# Mutating a nanobody against a DUF4783 domain

The surface covered by the binder was a face of β-strands, bearing exposed aromatic and aliphatic side chains, together with a neighboring lysine-rich loop. It belonged to a DUF4783 domain-containing protein from a Crocinitomicaceae bacterium, and the binder was a nanobody (VHH) of 121 residues.

Target sequence: MKFLFTLFFIFPLFLKSDFPYEKIKQAFELNDSKKIALMCKDKVLINIMGKENVYSQSQANLVLKDFFKRKPGSSFKFFFKGQDTVKKTKQLPDGSFAIGNYKSKNSEFRVTIHLKKMSNEFKIESLIIELS

Starting nanobody: EVQLVESGGGTVQPGGSLRLSCEVSGTNSFFIIMGWDRQAPGKQRELVATIIVDIFKYYADSVKGRFAISRDKDKNTVYLEMNNLKPEDTAVYYCDVLRYDFVKDRDEHSWGQGTQVTVSS

This is the structural model for those sequences.
């Protein structure tokens, strides 16, 4: 009885604080393809500069590792966070997007991330990297 | 200053079709969300269709399968194709845009003046 009610009270708190903006930002700043891949669903859609496929987590790691090897950088900044906007407008139905700018020497990339709520965490359902 | 110019409204019979367009003027912006809301007399304004970063499309349940949203990136124009129109689709339709302004470094939300769609026999 007591443990069942405790579980119900904990659940709403995770919804308030679980959107992983900082973890994603840090992973891009460190070129940490493995950390990004572990944040993906079992099957994730990744589009890098027009080349689009559905990958496993291990394949996502390899594809992102290759991207970071060719386009190393240390700067990432979100300029759109869907969770912040959903509370202020009805245009975005679920607030599951984020968009950031990744800088690599002479190139800038727009990174669009679509997250899906799973049980107790958010997972990356799609990741789009395109030249700005 | 951003201006939204809506067009394509009018009167049609039930089962008819209309194509709304919204041309967005302005520079130094990235258009995150573009879409259409509507408001019928005596009712609350409701989301009809939205397109997010030119990829993700969402529709109200009442219009799924009948309406299609699209965007022309070159013209900064969003379209709403409305097919198999019903009397309950009668409303003022508003173009609705959320953009990131690179000069002001902030989000800005803009609406058009609205275009009337009337479906009557």
């Amino acid at each position: 009885m007591k443990f069942l009610f405790t579980l119900f009270f904990i659940f709403p708190l995770f919804l308030k604080s679980d959107f992983p903006y900082e973890k994603i930002k840090q992973a891009f700043e460190l070129n940490d393809s493995k950390k990004i891949a572990l944040m993906c669903k079992d099957k994730v859609l990744i589009n890098i500069m027009g080349k689009e496929n559905v990958y496993s987590q291990s394949q996502a790691n390899l594809v992102l590792k290759d991207f970071f090897k060719r386009k190393p950088g240390s700067s990432f900044k979100f300029f759109f966070k869907g969770q912040d906007t959903v509370k202020k407008t009805k245009q975005l139905p679920d607030g599951s997007f984020a968009i950031g700018n990744y800088k690599s020497k002479n190139s800038e990339f727009r990174v669009t991330i679509h997250l899906k709520k799973m049980s107790n965490e958010f997972k990356i359902e799609s990741l789009i990297i395109e030249l700005s | 200053e951003v201006q939204l110019v809506e067009s394509g409204g009018g009167t049609v019979q039930p089962g008819g079709s209309l194509r709304l367009s919204c041309e967005v003027s302005g520079t130094n912006s990235f258009f995150i969300i573009m879409g259409w809301d509507r408001q019928a007399p005596g009712k609350q304004r409701e989301l009809v269709a939205t397109i997010i970063v030119d990829i993700f499309k969402y529709y109200a349940d009442s219009v799924k399968g009948r309406f299609a949203i699209s965007r022309d990136k070159d013209k900064n124009t969003v379209y709403l194709e409305m097919n198999n129109l019903k009397p309950e689709d009668t409303a003022v339709y508003y173009c609705d845009v959320l953009r990131y302004d690179f000069v002001k470094d902030r989000d800005e939300h803009s609406w058009g003046q609205g275009t009337q769609v009337t479906v009557s026999s």

Residue numbers run sequentially along each chain and follow no antibody numbering scheme. Every structure and binding effect described here was computed, not measured.

At the start, the binder's CDR1 lay against target Phe79, Phe80 and Arg110, and CDR2 covered target Phe97 and Ile99. Both reached the target loop from Gln91 to Pro93, where CDR3 also made hydrogen bonds. Each step mutated the best design so far, called the incumbent, and was compared with it.

## Step 1: Asp107 to Asn

Asp107 to Asn: a better binder, by prediction. In CDR3, the aspartate had only grazed target Phe80 and Thr85, whereas the asparagine formed a hydrogen bond to the backbone of target Phe79. An amide can donate a hydrogen bond and a charged carboxylate cannot, which plausibly explained the gain. The pose shifted, costing binder Ile33 its packing and Asp96 its hydrogen bond with target Gln91. This design became the incumbent.

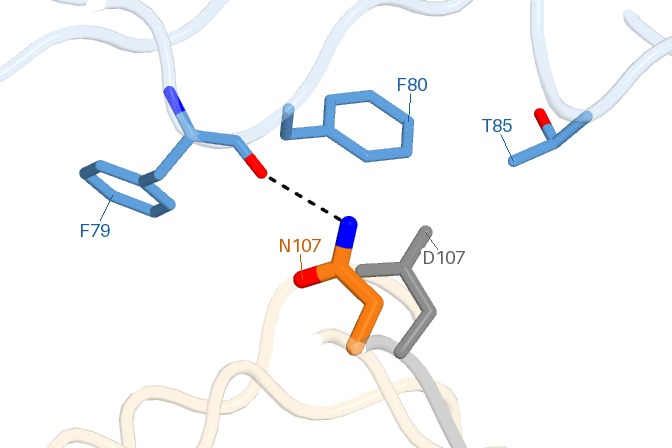
Asp107 to Asn beside target Phe79, Phe80 and Thr85, with the old side chain in gray, the new one in orange and target residues in blue. In every panel, a dashed line is a polar contact in that particular model; the text goes by what most predictions agree on, which may be fewer bonds.

## Step 2: His109 to Asp

After His109 to Asp, the binder showed about the same predicted affinity as the incumbent. In the shifted pose this CDR3 histidine had no stable partner, and the aspartate merely brushed target Lys88. Little was lost or gained, and the mutation was not kept.

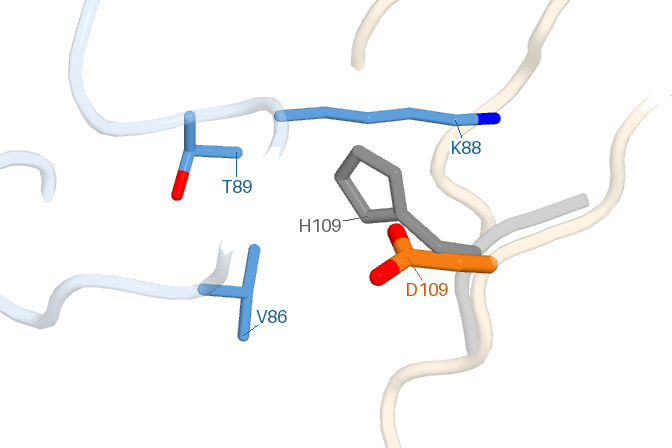
His109 to Asp near target Val86, Lys88 and Thr89.

## Step 3: Ile33 to Ala and Tyr58 to Phe

Swapping in Ala for Ile33 and Phe for Tyr58 was expected to leave an about equally good binder. In CDR1, Ile33 had been in marginal contact with target Phe80 and Leu92, and the alanine met Lys90 instead. In CDR2, the ring at 58 moved from target Gln91 and Pro93 to Phe97. The pose shifted, bringing binder Ile55 against target Ile128. The changes apparently traded contacts of similar worth, and the incumbent stayed.

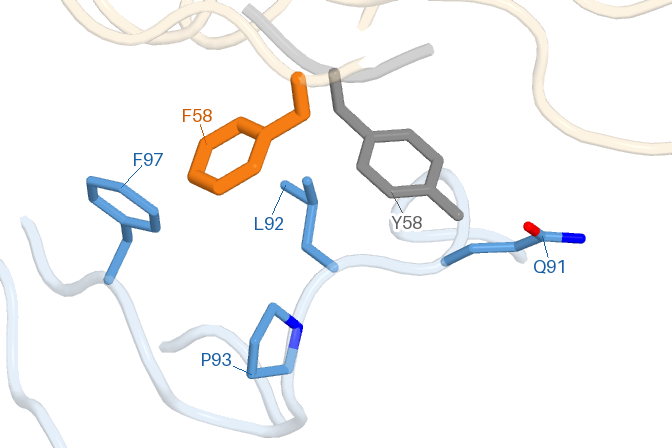
Tyr58 to Phe among target Gln91, Leu92, Pro93 and Phe97.

## Step 4: Tyr100 to Glu and Asp105 to Gln

Tyr100 to Glu with Asp105 to Gln: no real change in predicted binding. Both positions lay in CDR3. Glu100 rested on target Phe79 as the tyrosine had, but Gln105 gave up the aspartate's salt bridge with target Lys77. The pose shifted, and binder Leu98 reached target Thr85. Either that salt bridge was worth little, as is common for exposed ion pairs, or the other changes offset its loss. Neither mutation was kept.

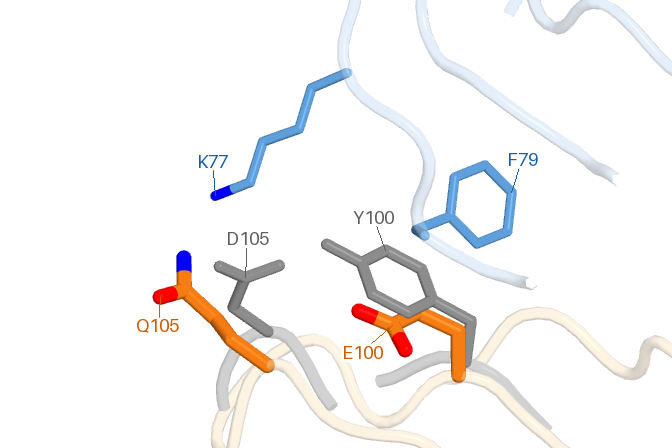
Tyr100 to Glu and Asp105 to Gln, with target Lys77 and Phe79.

## Step 5: Ile32 to Thr, Ile52 to Thr and Asp105 to Lys

After Ile32 to Thr, Ile52 to Thr and Asp105 to Lys, the binder showed a large predicted loss in affinity, and no reliable complex emerged. Binder Ile32 had covered target Phe80 and Ile99, and binder Ile52 had covered Phe97. Threonine offered these hydrophobic groups a smaller, more polar partner, while Lys105 put a positive charge where aspartate had paired with target Lys77. Any of these could have done the damage, and all were discarded.

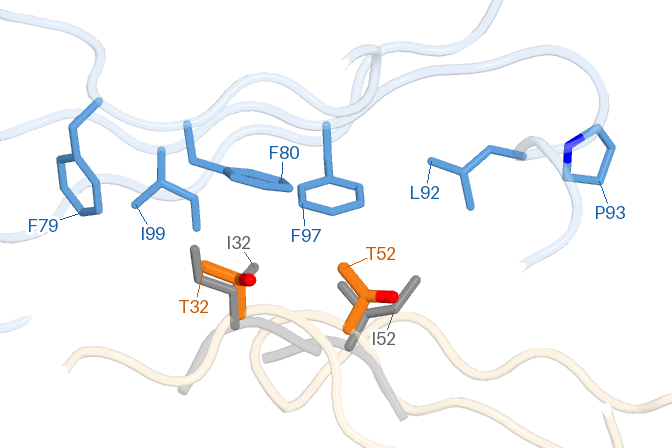
Ile32 to Thr and Ile52 to Thr, with target Phe79, Phe80, Leu92, Pro93, Phe97 and Ile99.

## Step 6: Ile52 to Leu

Swapping in Leu for Ile52 left the modelled binding about equally strong. The leucine sat against target Phe97 as the isoleucine had, and binder Ile32 picked up contact with target Phe79. This CDR2 position seemed to tolerate different branching when size and hydrophobicity were preserved. The incumbent kept Ile52.

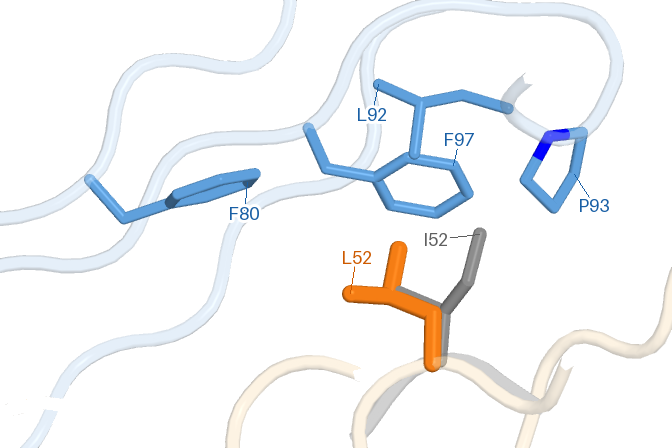
Ile52 to Leu near target Phe80, Leu92, Pro93 and Phe97.

## Step 7: Ile55 to Arg and His109 to Asp

Ile55 to Arg with His109 to Asp: a better binder, according to the computation. In CDR2, Ile55 had scarcely reached target Ile128. The longer arginine lay against it and formed a salt bridge with target Glu52, using both its hydrocarbon stem and its charged tip. The pose shifted, and Asp109 made a salt bridge with target Lys87, where the histidine had lacked a partner.

Asp109 alone had been neutral on the same incumbent in step 2, which pointed to Arg55 as the driver, although the aspartate may have helped in the new pose. Both mutations were carried forward.

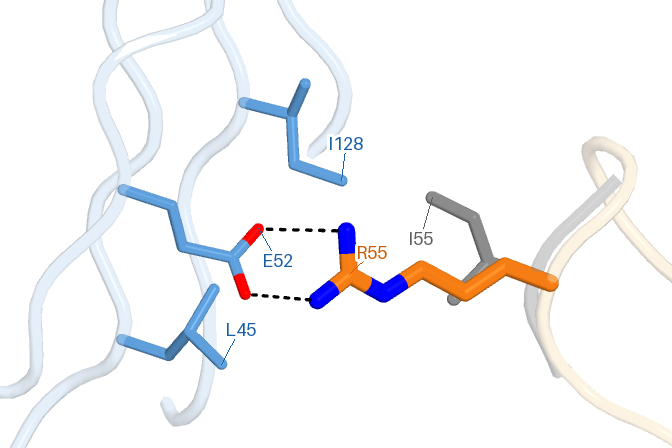
Ile55 to Arg with target Leu45, Glu52 and Ile128.

## Step 8: Phe30 to Tyr, Ile33 to Ala and Phe56 to Tyr

After Phe30 to Tyr, Ile33 to Ala and Phe56 to Tyr, the binder showed a gain in predicted affinity over the incumbent. Tyr30 in CDR1 retained the ring's contacts with target Phe79 and Arg110. Tyr56 in CDR2 stayed on target Phe97 and added a hydrogen bond to Ser126. Ala33 lost the isoleucine's contact with target Lys90 and only skimmed Leu92.

Elsewhere, binder Thr50, Ile52 and framework Leu47 closed around target Pro93. The smaller residue at 33 may have made room for this, but no mutation could be credited separately. All three entered the incumbent.

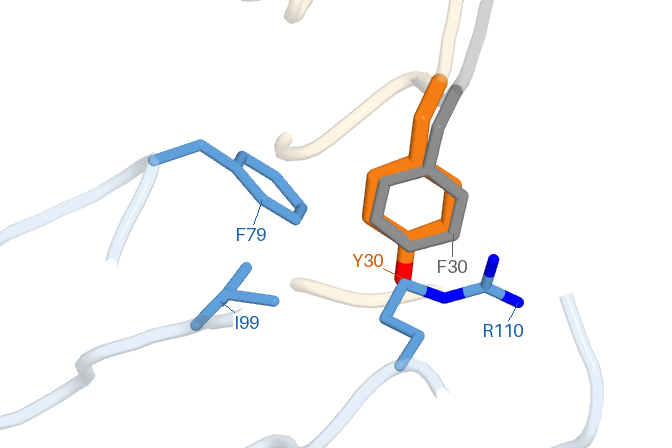
Phe30 to Tyr with target Phe79, Ile99 and Arg110.

## Step 9: Arg55 to Met

Swapping in Met for Arg55 was predicted to leave a much weaker binder. Methionine, long but uncharged, lost both the salt bridge to target Glu52 and the contact with Ile128, and settled on His114. The pose shifted, and binder Leu47, Thr50 and Ile52 left target Pro93. New contacts with target Ile99, Lys88 and Thr89 evidently did not compensate. The arginine appeared to help hold the whole pose, and it was retained.

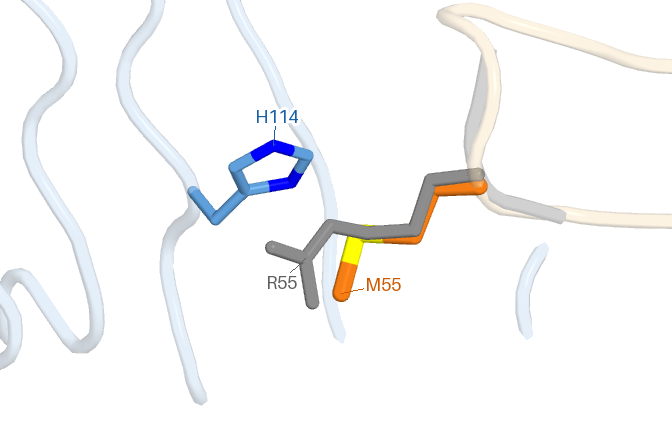
Arg55 to Met beside target His114, with the old binder laid onto the new pose.

## Step 10: Tyr30 to Asp and Tyr56 to Arg

Tyr30 to Asp with Tyr56 to Arg: a far worse binder by prediction, with no trustworthy placement on the target. The mutations removed the ring that met target Phe79 and Arg110, and the ring that met Phe97 and bonded to Ser126. Charged groups are costly to bury against aromatic surfaces, a likely reason, though the two effects could not be separated. Both tyrosines stayed.

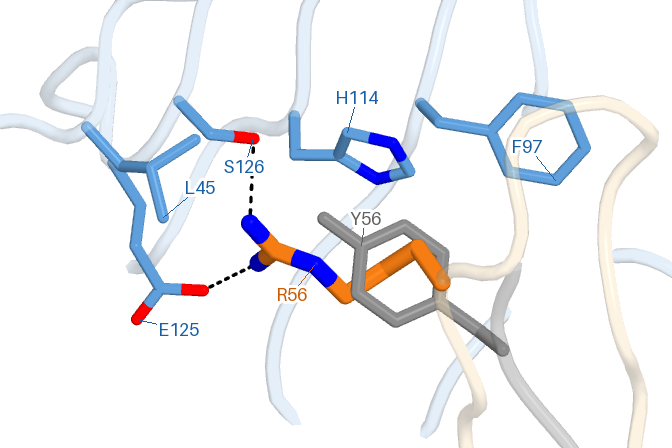
Tyr56 to Arg with target Leu45, Phe97, His114, Glu125 and Ser126.

## Step 11: Tyr58 to Leu, Leu98 to Phe and Asn107 to Tyr

After Tyr58 to Leu, Leu98 to Phe and Asn107 to Tyr, the binder's computed affinity fell far below the incumbent's. Tyr58 had lain against target Pro93 and Asp94, hydrogen-bonding to the latter, whereas leucine only grazed Gln91. In CDR3, Phe98 kept target Phe80 but exchanged Thr89 and Leu92 for Thr85. Tyr107 preserved the bond to the backbone of target Phe79 and added contact with Phe80.

In the shifted pose, binder Leu47 and Thr50 left target Pro93, and binder Ile32 left target Ile99. A loosened hold on the target loop was one plausible cause. The incumbent stood.

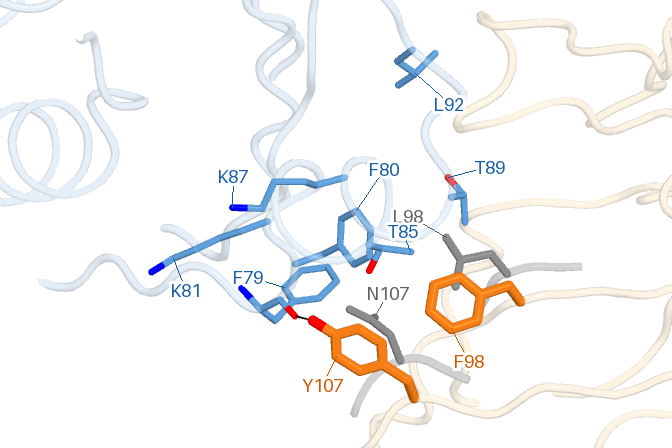
Leu98 to Phe and Asn107 to Tyr, with target Phe79, Phe80, Thr85, Thr89 and Leu92.

## Step 12: Tyr58 to Asp

Swapping in Asp for Tyr58 left a much weaker binder in the model. The short aspartate lost target Pro93 and Asp94 and was barely within reach of Gln91. The pose shifted, again pulling binder Leu47 and Thr50 off target Pro93, while binder Arg55 found target His114 and Glu125.

Tyr58 was thus shown to matter by itself in these predictions. Since phenylalanine had been tolerated in step 3, albeit in an earlier design, the ring was probably the main requirement. The mutation was dropped.

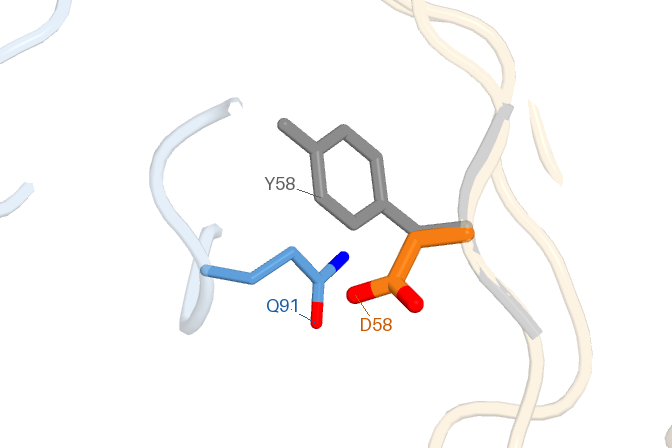
Tyr58 to Asp near target Gln91, with the old binder laid onto the new pose.

## Step 13: Tyr30 to Gln, Tyr100 to Trp and Asp109 to Ser

Tyr30 to Gln, Tyr100 to Trp and Asp109 to Ser: a far worse predicted binder, whose position could not be established. Both tyrosines had touched target Phe79. Asp109 by then lay against target Thr89 and Lys90, with a hydrogen bond to the Lys90 backbone. Losing one ring, enlarging another and shortening the aspartate could each have hurt. None was kept.

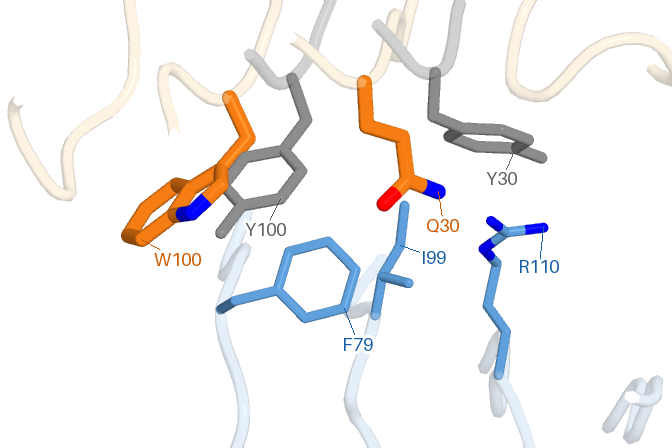
Tyr30 to Gln and Tyr100 to Trp, with target Phe79, Ile99 and Arg110.

## Step 14: Arg55 to Glu and Tyr100 to Arg

After Arg55 to Glu and Tyr100 to Arg, the binder showed a large loss in predicted affinity. Glu55 could not pair with the like-charged target Glu52, and hydrogen-bonded to His114 instead. Arg100 still touched target Phe79 but brought a positive charge close to Lys77. The pose shifted, and binder Leu47 and Thr50 lost target Pro93. Both mutations looked electrostatically unfavorable, and step 9 suggested that losing Arg55 could have sufficed. The incumbent was unchanged.

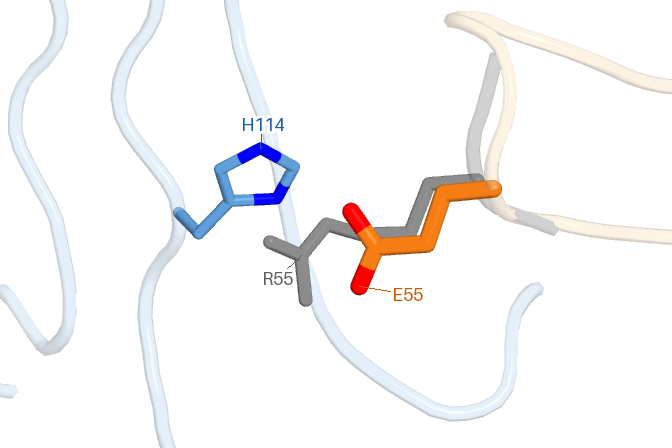
Arg55 to Glu beside target His114, with the old binder laid onto the new pose.

## Step 15: Tyr30 to Glu and Glu108 to Asn

Swapping in Glu for Tyr30 and Asn for Glu108 was expected to leave a far weaker binder. Glu30 kept contact with target Phe79 and Arg110 and even formed a salt bridge with the arginine. In CDR3, Asn108 lost only a faint contact with target Thr89. The local contacts did not explain the loss, but the pose shifted and binder Leu47, Thr50 and Ile52 came off target Pro93. The pair was discarded.

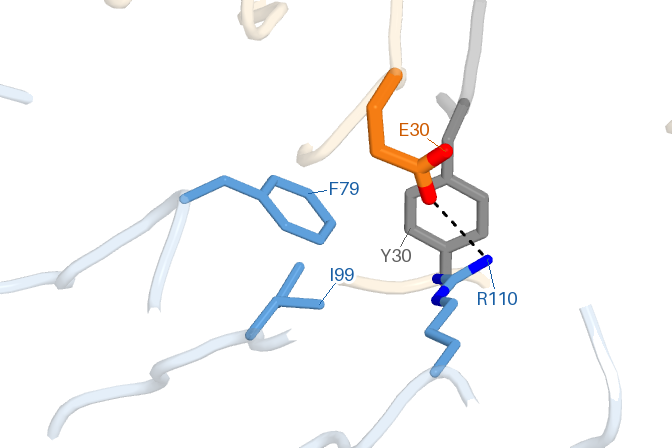
Tyr30 to Glu with target Phe79, Ile99 and Arg110.

## Step 16: Arg55 to Lys

Arg55 to Lys: a much worse binder, by prediction. Despite keeping the charge, lysine made no lasting contact with target Glu52, Ile128 or anything else. The pose shifted, and binder Leu47, Thr50 and Ile52 again released target Pro93. Arginine's greater reach and flat guanidinium group, able to donate several hydrogen bonds, seemed to matter beyond charge alone. Arg55 stayed.

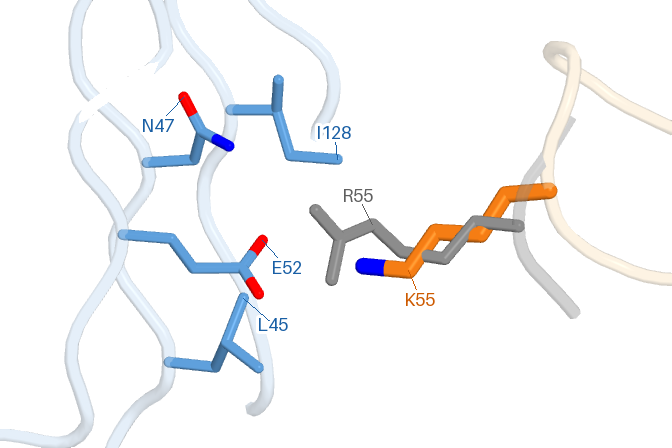
Arg55 to Lys with target Leu45, Asn47, Glu52 and Ile128.

## Step 17: Tyr100 to Asn and Asn107 to Trp

After Tyr100 to Asn and Asn107 to Trp, the binder's predicted affinity was far below the incumbent's. Asn100 remained against target Phe79. Trp107 leaned on target Phe80 but lost the hydrogen bond to the Phe79 backbone. Binder Tyr30 gained a hydrogen bond to target Arg110, while binder Tyr58 left target Asp94 and Leu47 left Pro93. Position 100 had earlier accepted glutamate, so the bulky tryptophan was the likelier cause, though it was not tested alone. Neither mutation was kept.

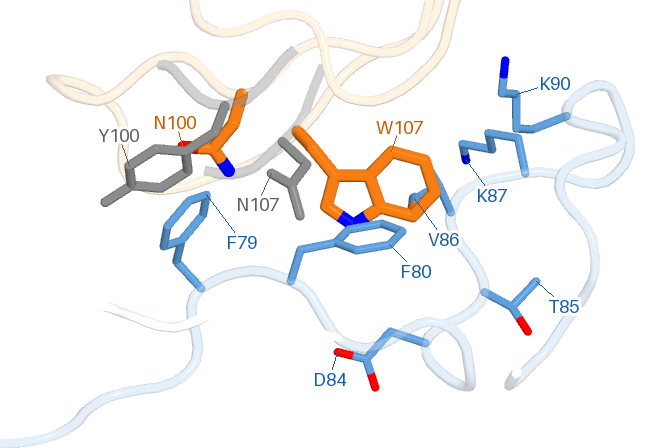
Asn107 to Trp and Tyr100 to Asn, with target Phe79, Phe80, Thr85, Lys87 and Lys90.

## The final design

The best design overall came from step 8. It carried Phe30 to Tyr, Ile33 to Ala, Ile55 to Arg, Phe56 to Tyr, Asp107 to Asn and His109 to Asp. It was predicted to bind far better than the start, with a confidently modelled interface.

Final nanobody: EVQLVESGGGTVQPGGSLRLSCEVSGTNSYFIAMGWDRQAPGKQRELVATIIVDRYKYYADSVKGRFAISRDKDKNTVYLEMNNLKPEDTAVYYCDVLRYDFVKDRNEDSWGQGTQVTVSS

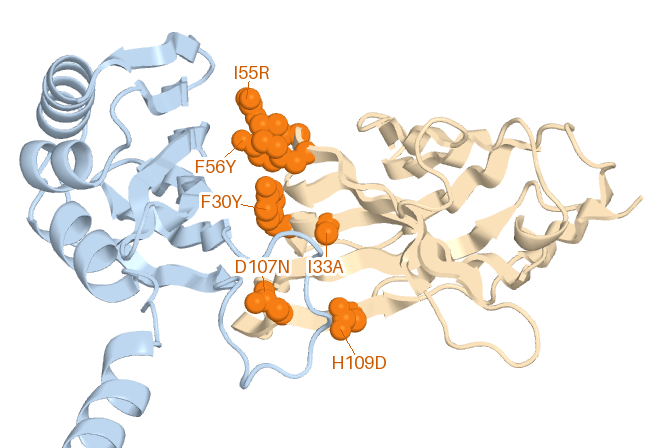
The whole final complex, with the target in pale blue, the binder in pale orange and side chains that differ from the start as orange spheres.

## What this target wanted from a binder

The predictions favored hydrophobic cover over the target's strands. Binder Tyr30 and Tyr100 met target Phe79, binder Ile32 and Leu98 met Phe80, and binder Val53 met Ile99. Target Phe97 suited isoleucine or leucine at binder position 52 and a ring at 56, where tyrosine also reached target Ser126. Every design lacking a ring at 30 fared badly, though always alongside other mutations.

The clearest preferences came from single mutations: arginine at binder position 55 for target Glu52 and Ile128, tyrosine at 58 for target Pro93 and Asp94, and asparagine at 107 for the Phe79 backbone. The favored pose also set binder Leu47, Thr50 and Ile52 around target Pro93. Positions 33, 100, 105 and 109 looked more forgiving, at least in earlier designs.

The predictions argued against replacing Arg55, even with lysine, and against removing the ring at 58. Less directly, they disfavored small polar residues over the hydrophobic patch, bulky rings at 107 and positive charge near target Lys77. They gave little reward to a new salt bridge or hydrogen bond when the binder also lost its hold on the loop around target Pro93.